The target is an AlpA family transcriptional regulator from Marinobacter halophilus.

Target sequence: MTAQTATAKSRPVVQSDLVTRKVGAEYLGVSETTFWRLAEFDPTFPPKIRLSPRRVAWRLKNLESWLSSREGA

Starting minibinder sequence: SLLDRLDREFDRLLDRVGREHGVRPDEARRLFDEAAREYQAMPDRKLGLRWLYSFIKQLVDDLEYDYGVSFDEERRRFDEIFEEAARQL

Structure prediction before any mutation:
């Protein structure tokens, strides 16, 4: 017996696309080491989200907003 | 030197992956080499060391996840190398 539909999502609400360092770097068009330098040193760069002790990610929406803010520099 | 010791340890880690999985991770090798170059270019040696440590930890975490291999012993050796380097700053 397998019940694969028991829990339906009732909340349409949250933009929660999370990306890894690799995917985030691809989105921004930079190398992974450049991405990590931005994450560690640039105070305007979006904060990472620690999903577990050894897993981090970024909200794609926040990377998008950060990139947009750079257009006005 | 720090980078020589890290290079040897990371190379041993990749060799272990190659033996256990039949493919040596080329992308991880390239990323390590790039990070070493970035570190050498950083004028603030203390912040650079912390950055390099954090980046290498992420590489090891990614490899552990991707290949399903525990790298706890390798992490201990990396930690020892970085602690010694930090003491000499």
């Amino acid at each position: 017996m397998t019940a694969q539909t028991a829990t339906a999502k009732s909340r349409p609400v949250v933009q929660s696309d999370l990306v890894t360092r690799k995917v985030g770097a691809e989105y921004l068009g930079v190398s992974e080491t450049t991405f990590w330098r931005l994450a560690e040193f640039d105070p305007t760069f979006p904060p990472k989200i620690r999903l577990s002790p050894r897993r981090v990610a970024w909200r794609l929406k926040n990377l998008e907003s950060w990139l947009s803010s750079r257009e006005g520099a | 030197s720090l980078l020589d010791r890290l290079d040897r340890e990371f190379d041993r880690l990749l060799d272990r992956v190659g033996r256990e999985h039949g493919v040596r991770p080329d992308e991880a090798r390239r990323l390590f080499d790039e990070a070493a170059r970035e570190y050498q270019a950083m004028p603030d040696r203390k912040l650079g060391l912390r950055w390099l440590y954090s980046f290498i930890k992420q590489l090891v975490d990614d490899l552990e996840y991707d290949y399903g291999v525990s790298f706890d012993e390798e992490r201990r050796r990396f930690d020892e190398i970085f602690e010694e380097a930090a003491r000499q700053l």

All structures and binding effects described here are computed, not measured.

The first design changes L to F at binder position 59, a helix 3 site that only grazes target R21. It scores below the starting design, which remains the current lead. F59 is no more engaged with R21, while binder W51 loses its packing against target T33 and R37. The larger ring may unsettle the fit nearby.

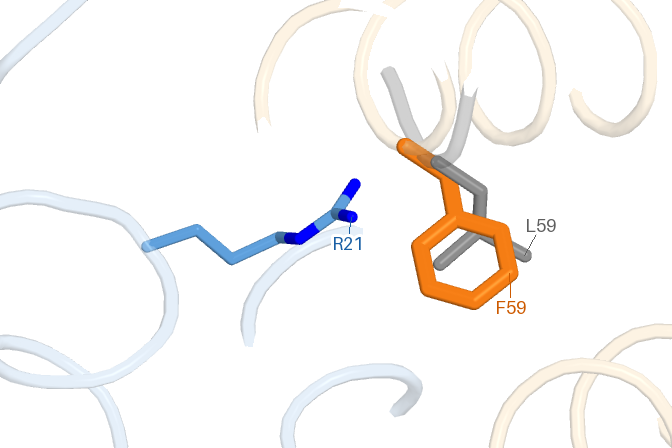
L to F at position 59 near target R21, with the old side chain in gray, the new one in orange and target residues in blue. These views use one predicted model apiece and draw its polar contacts as dashes; a bond that most other predictions lack is treated as absent in the text.

In helix 2, binder L31 rests against target E32. Mutating L to Q at position 31 gives a design that scores below the current lead. Q31 keeps the packing and adds a hydrogen bond to E32, but that bond may not repay the cost of taking a polar amide out of water.

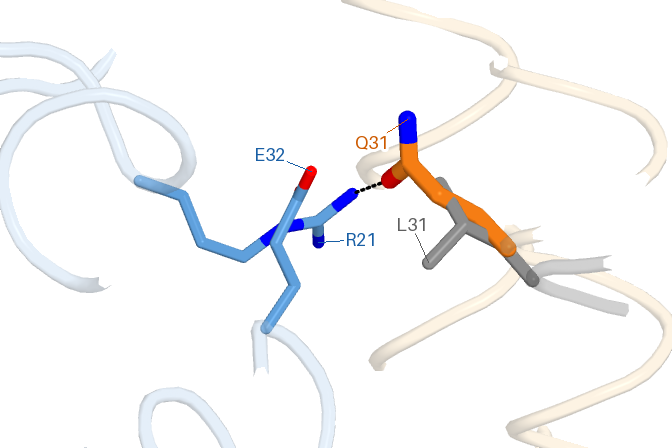
L to Q at position 31, with target R21 and E32.

Next comes W to F at position 51 in helix 3, where the tryptophan touches target T33, W36, R37, E40 and F41. The design scores above the current lead and replaces it. F51 keeps all of those partners except E40. Binder R50 now meets target F41 and binder D61 forms a salt bridge with target R54, though binder M42 leaves target R37. The smaller ring probably lets the helix settle more comfortably.

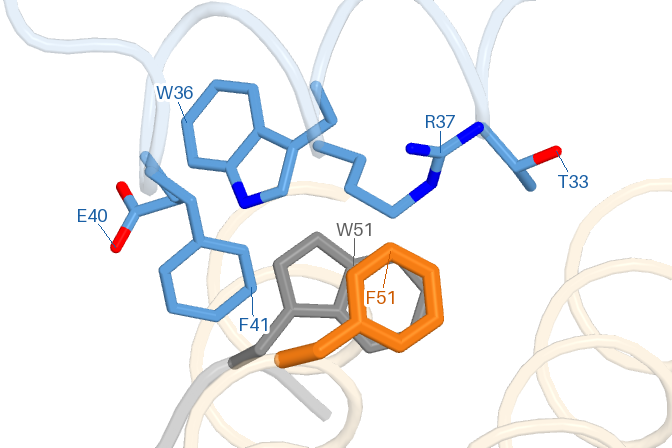
W to F at position 51, among target T33, W36, R37, E40 and F41.

The mutation A to V at position 36 alters a helix 2 residue with no lasting target contact. This design scores level with the current lead and is not kept. V36 also stays clear of the target, which likely explains the indifference.

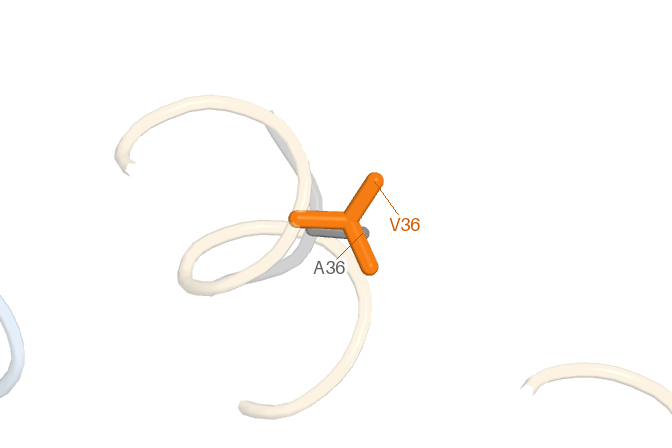
A to V at position 36, with no target residue near enough to draw.

One design combines L to I at position 31, E to N at 34, S to A at 54 and R to E at 75. Binder L31 touches target E32, and binder E34 brushes target S31 and T33. Binder S54 packs against and hydrogen bonds to target W36, while binder R75, in helix 4, lies against the like-charged target R54. The combination scores far below the current lead. No reliable binding pose emerges, and although losing the serine hydroxyl could matter, no single mutation can be blamed.

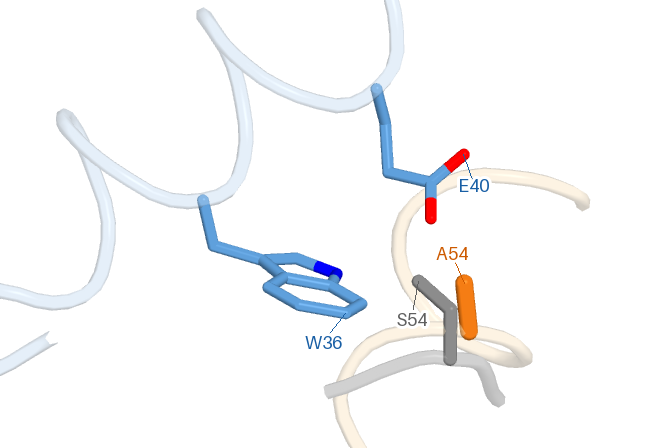
S to A at position 54, with target W36 and E40.

Another set is E to R at position 34, E to D at 38, L to R at 59 and E to Q at 64. Binder E34 lightly touches target S31 and T33, as binder L59 does target R21. Binder E38 and E64 form salt bridges with target R37 and R54, respectively. The result scores far below the current lead, and its placement on the target is uncertain. Shifting toward positive charge plausibly suits this arginine-rich surface poorly, but the individual effects cannot be separated.

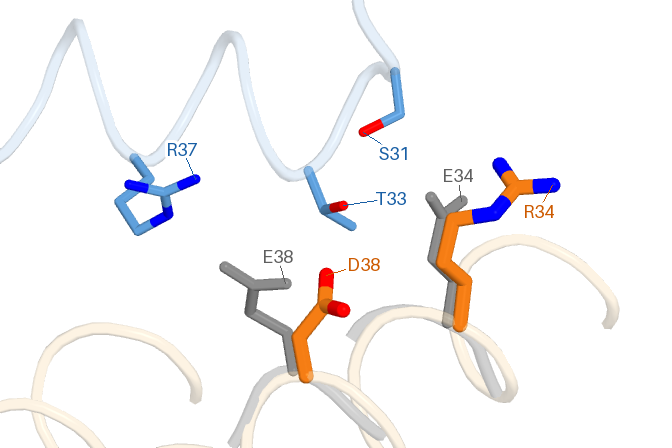
E to D at position 38 and E to R at 34, overlaid on the current lead's pose, with target S31, T33 and R37.

Binder L31, which leans on target E32, next takes on a charge through L to E at position 31. This design scores far below the current lead. E31 gains a salt bridge to target R21 but sits close to the negative E32. Repulsion and lost hydrophobic packing probably outweigh the new pairing.

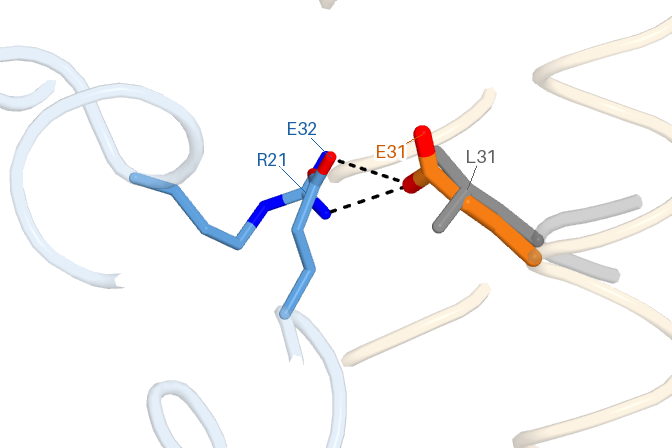
L to E at position 31, with target R21 and E32.

Along helix 3, a design makes R to E at position 50, F to Y at 51 and D to A at 62. Binder R50 touches target F41, binder F51 nestles among target T33, W36, R37 and F41, and binder D62 pairs with target R21 and R55. Together the mutations score far below the current lead. With no dependable pose, the charge reversal, the added hydroxyl and the removed carboxylate all remain possible causes.

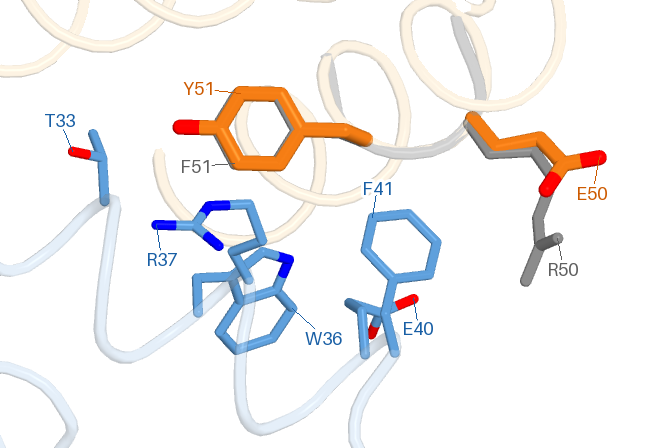
F to Y at position 51 and R to E at 50, overlaid on the current lead's pose, with target T33, W36, R37, E40 and F41.

With L to Y at position 31, an aromatic ring replaces the leucine beside target E32. The design scores far below the current lead and cannot be placed with confidence. Taken with glutamine and glutamate, tyrosine suggests that this site prefers a nonpolar side chain of modest size.

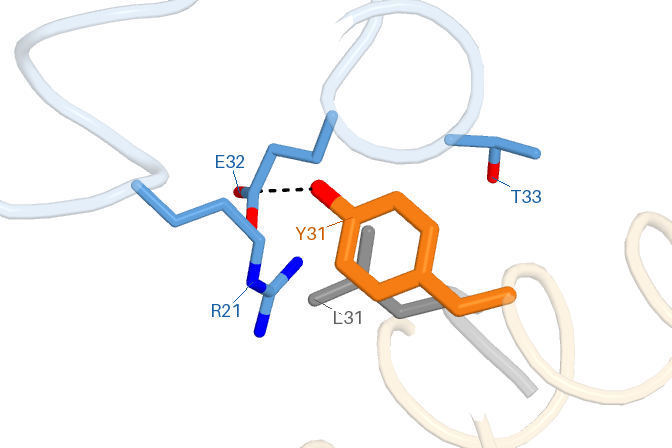
L to Y at position 31, with target R21, E32 and T33.

Now E to D at position 38 appears alone, shortening the helix 2 residue that pairs with target R37. It scores above the current lead and is carried forward. D38 retains the salt bridge and adds a hydrogen bond to target T33, so the shorter side chain seems to place its carboxylate where it serves both. The same mutation was part of an earlier low-scoring set, which shows how a group can hide a useful member.

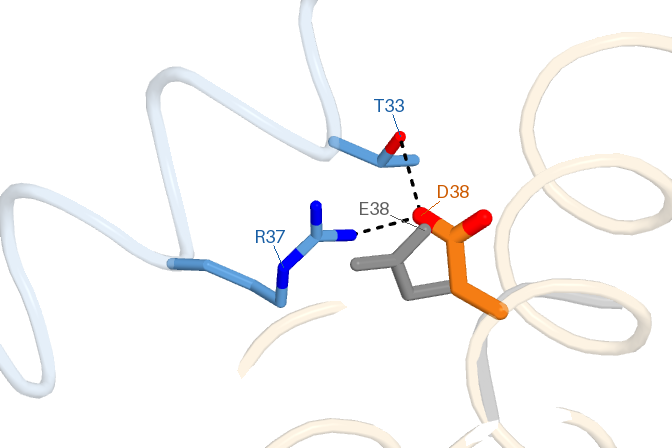
E to D at position 38, with target T33 and R37.

Binder F55, in helix 3, lies against target R21, T33 and W36. Changing F to Q at position 55 yields a design scoring far below the current lead. Its pose is unresolved, but a flexible amide is probably a poor substitute for a broad ring against tryptophan and arginine.

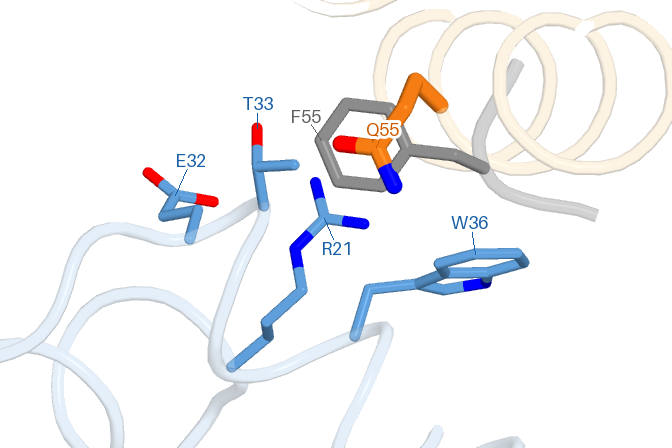
F to Q at position 55, with target R21, E32, T33 and W36.

The next design joins E to D at position 27, L to A at 59 and R to E at 75. Binder E27, in helix 2, forms a salt bridge with target K22 near the like-charged target E32. Binder L59 skims target R21, and binder R75 contacts target R54. This design scores far below the current lead, with no trustworthy pose to explain why. Glutamate at 75 looks complementary to R54, yet both sets containing it fare badly, and neither isolates its effect.

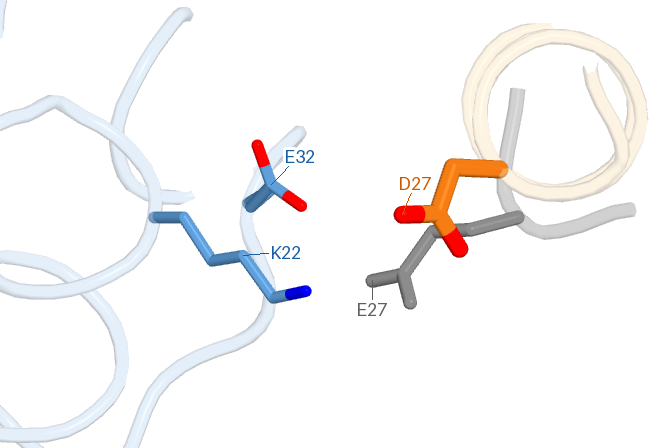
E to D at position 27, with target K22 and E32.

In helix 3, Y to H at position 65 replaces a ring that rests on target R55. The score falls far below that of the current lead. The new contacts are uncertain, though the smaller, more polar histidine may offer arginine a poorer surface to lie on.

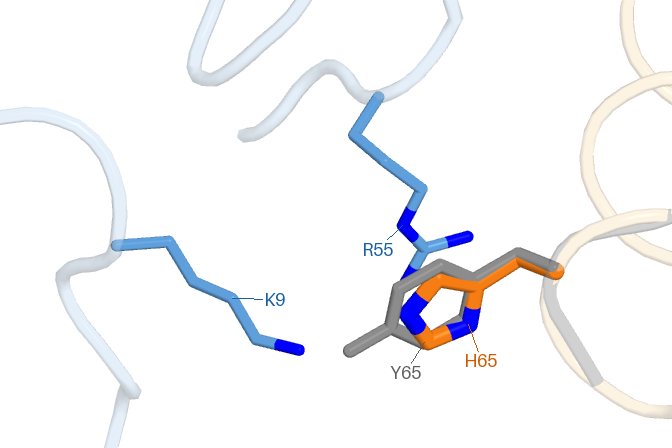
Y to H at position 65, overlaid on the current lead's pose, with target K9 and R55.

Also in helix 3, a design combines L to D at position 47, G to A at 48 and D to Y at 61. Binder L47 touches target F41, binder G48 has no stable partner, and binder D61 packs against target R54. It scores above the current lead, and all three mutations are kept. D47 and Y61 retain those partners, binder M42 reaches target F41, and binder Q58 hydrogen bonds to the backbone of target R54. Tyrosine may give the arginine a broader face and alanine may steady the helix, but the credit belongs to the set.

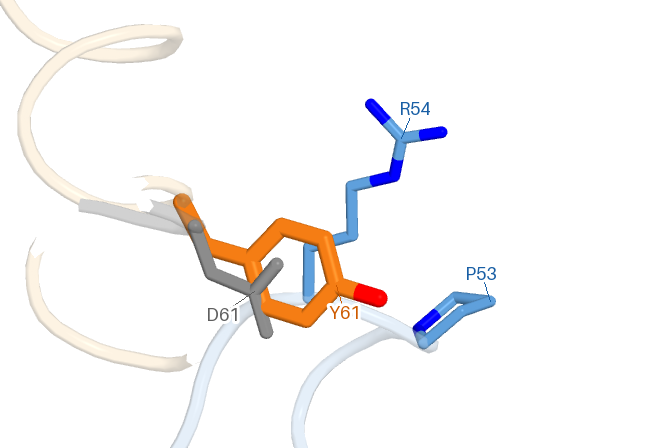
D to Y at position 61, with target P53 and R54.

Helix 4 receives E to A at position 73, R to V at 75, R to A at 76 and I to V at 81. Binder R75 sits near the like-charged target R54, and the others make no persistent target contact. Scoring above the current lead, this design takes its place. None of the new residues holds a target contact, and binder D62 loses its salt bridge to target R21. Relief of repulsion at 75 is a plausible reason for the gain, though it is not tested alone.

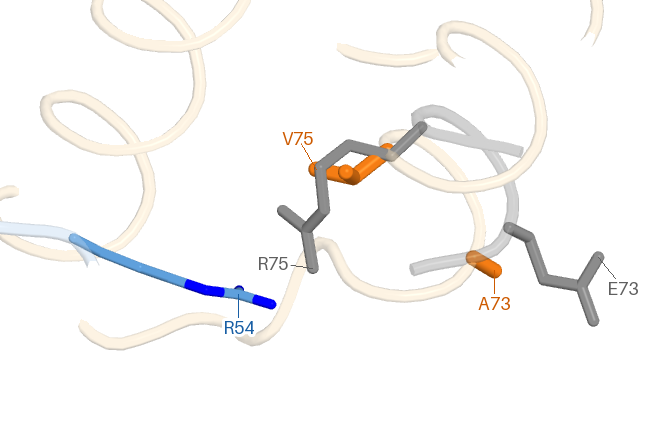
R to V at position 75 and E to A at 73, with target R54.

Another design makes F to Y at position 51, Q to E at 58, L to M at 59 and Y to R at 61. Binder F51 contacts target T33, W36, R37 and F41, while binder Q58 touches target W36 and V56 and bonds to the target's R54 backbone. Binder L59 grazes target R21, and binder Y61 lies on target R54. The design scores far below the current lead. Y51 loses T33, and E58 gives up V56 and the backbone bond while forming a salt bridge with target R50. M59 and R61 keep their predecessors' contacts, and binder D62 regains target R21. The lost contacts, or placing arginine beside arginine, may outweigh the added salt bridges.

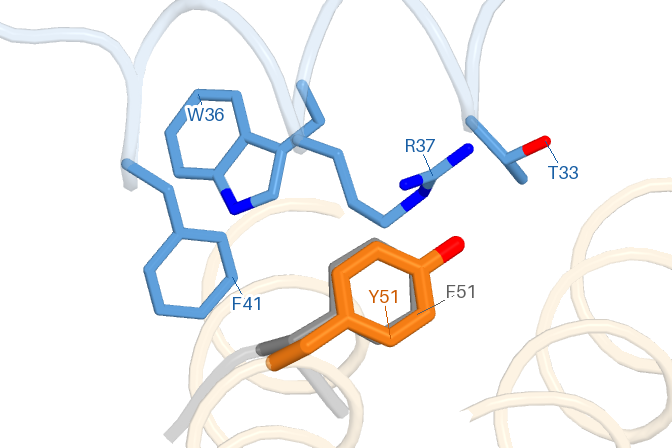
F to Y at position 51, with target T33, W36, R37 and F41.

In helix 1, L to F at position 2 changes a residue with no regular target contact. It scores about even with the current lead and is not adopted. F2 does not engage the target either, consistent with the unchanged result.

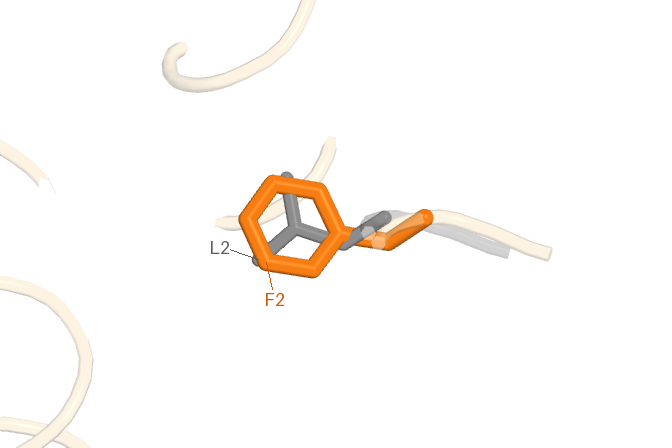
L to F at position 2, with no target residue close enough to show.

The best design overall is the lead that gained the helix 4 mutations, and it scores far above the start, with a confidently predicted interface. It carries E to D at position 38, L to D at 47, G to A at 48, W to F at 51, D to Y at 61, E to A at 73, R to V at 75, R to A at 76 and I to V at 81.

Final sequence: SLLDRLDREFDRLLDRVGREHGVRPDEARRLFDEAARDYQAMPDRKDALRFLYSFIKQLVYDLEYDYGVSFDAEVARFDEVFEEAARQL

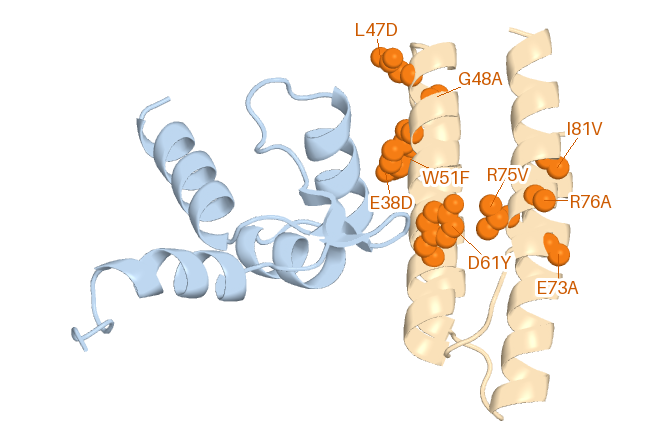
The whole final complex, with the target in pale blue, the binder in pale orange and side chains that differ from the start as orange spheres.

The predictions favor a binder whose helix 3 carries most of the interface. Phenylalanines at binder positions 51 and 55 cover the patch around target T33 and W36. Beside them, a small hydroxyl at binder position 54 bonds to target W36 and E40, and a neutral amide at 58 reaches the target backbone. Tyrosines at 61 and 65 lie against target R54 and R55. Single mutations support the choices at 51, 55 and 65, while those at 54, 58 and 61 rest on contacts and grouped mutations.

Around this core, the predictions favor acids facing the target's positive residues: binder E27 with target K22, a short D38 with target R37, binder D62 with target R55, and binder E64 and D72 with target R54. Leucine is the best residue tried at binder position 31. The computed results argue against polar or bulky replacements there, phenylalanine at 59, glutamine at 55, histidine at 65 and, less certainly, positive charge near target R54. An added hydrogen bond or salt bridge looks most promising when existing contacts survive and no like charge sits next to it.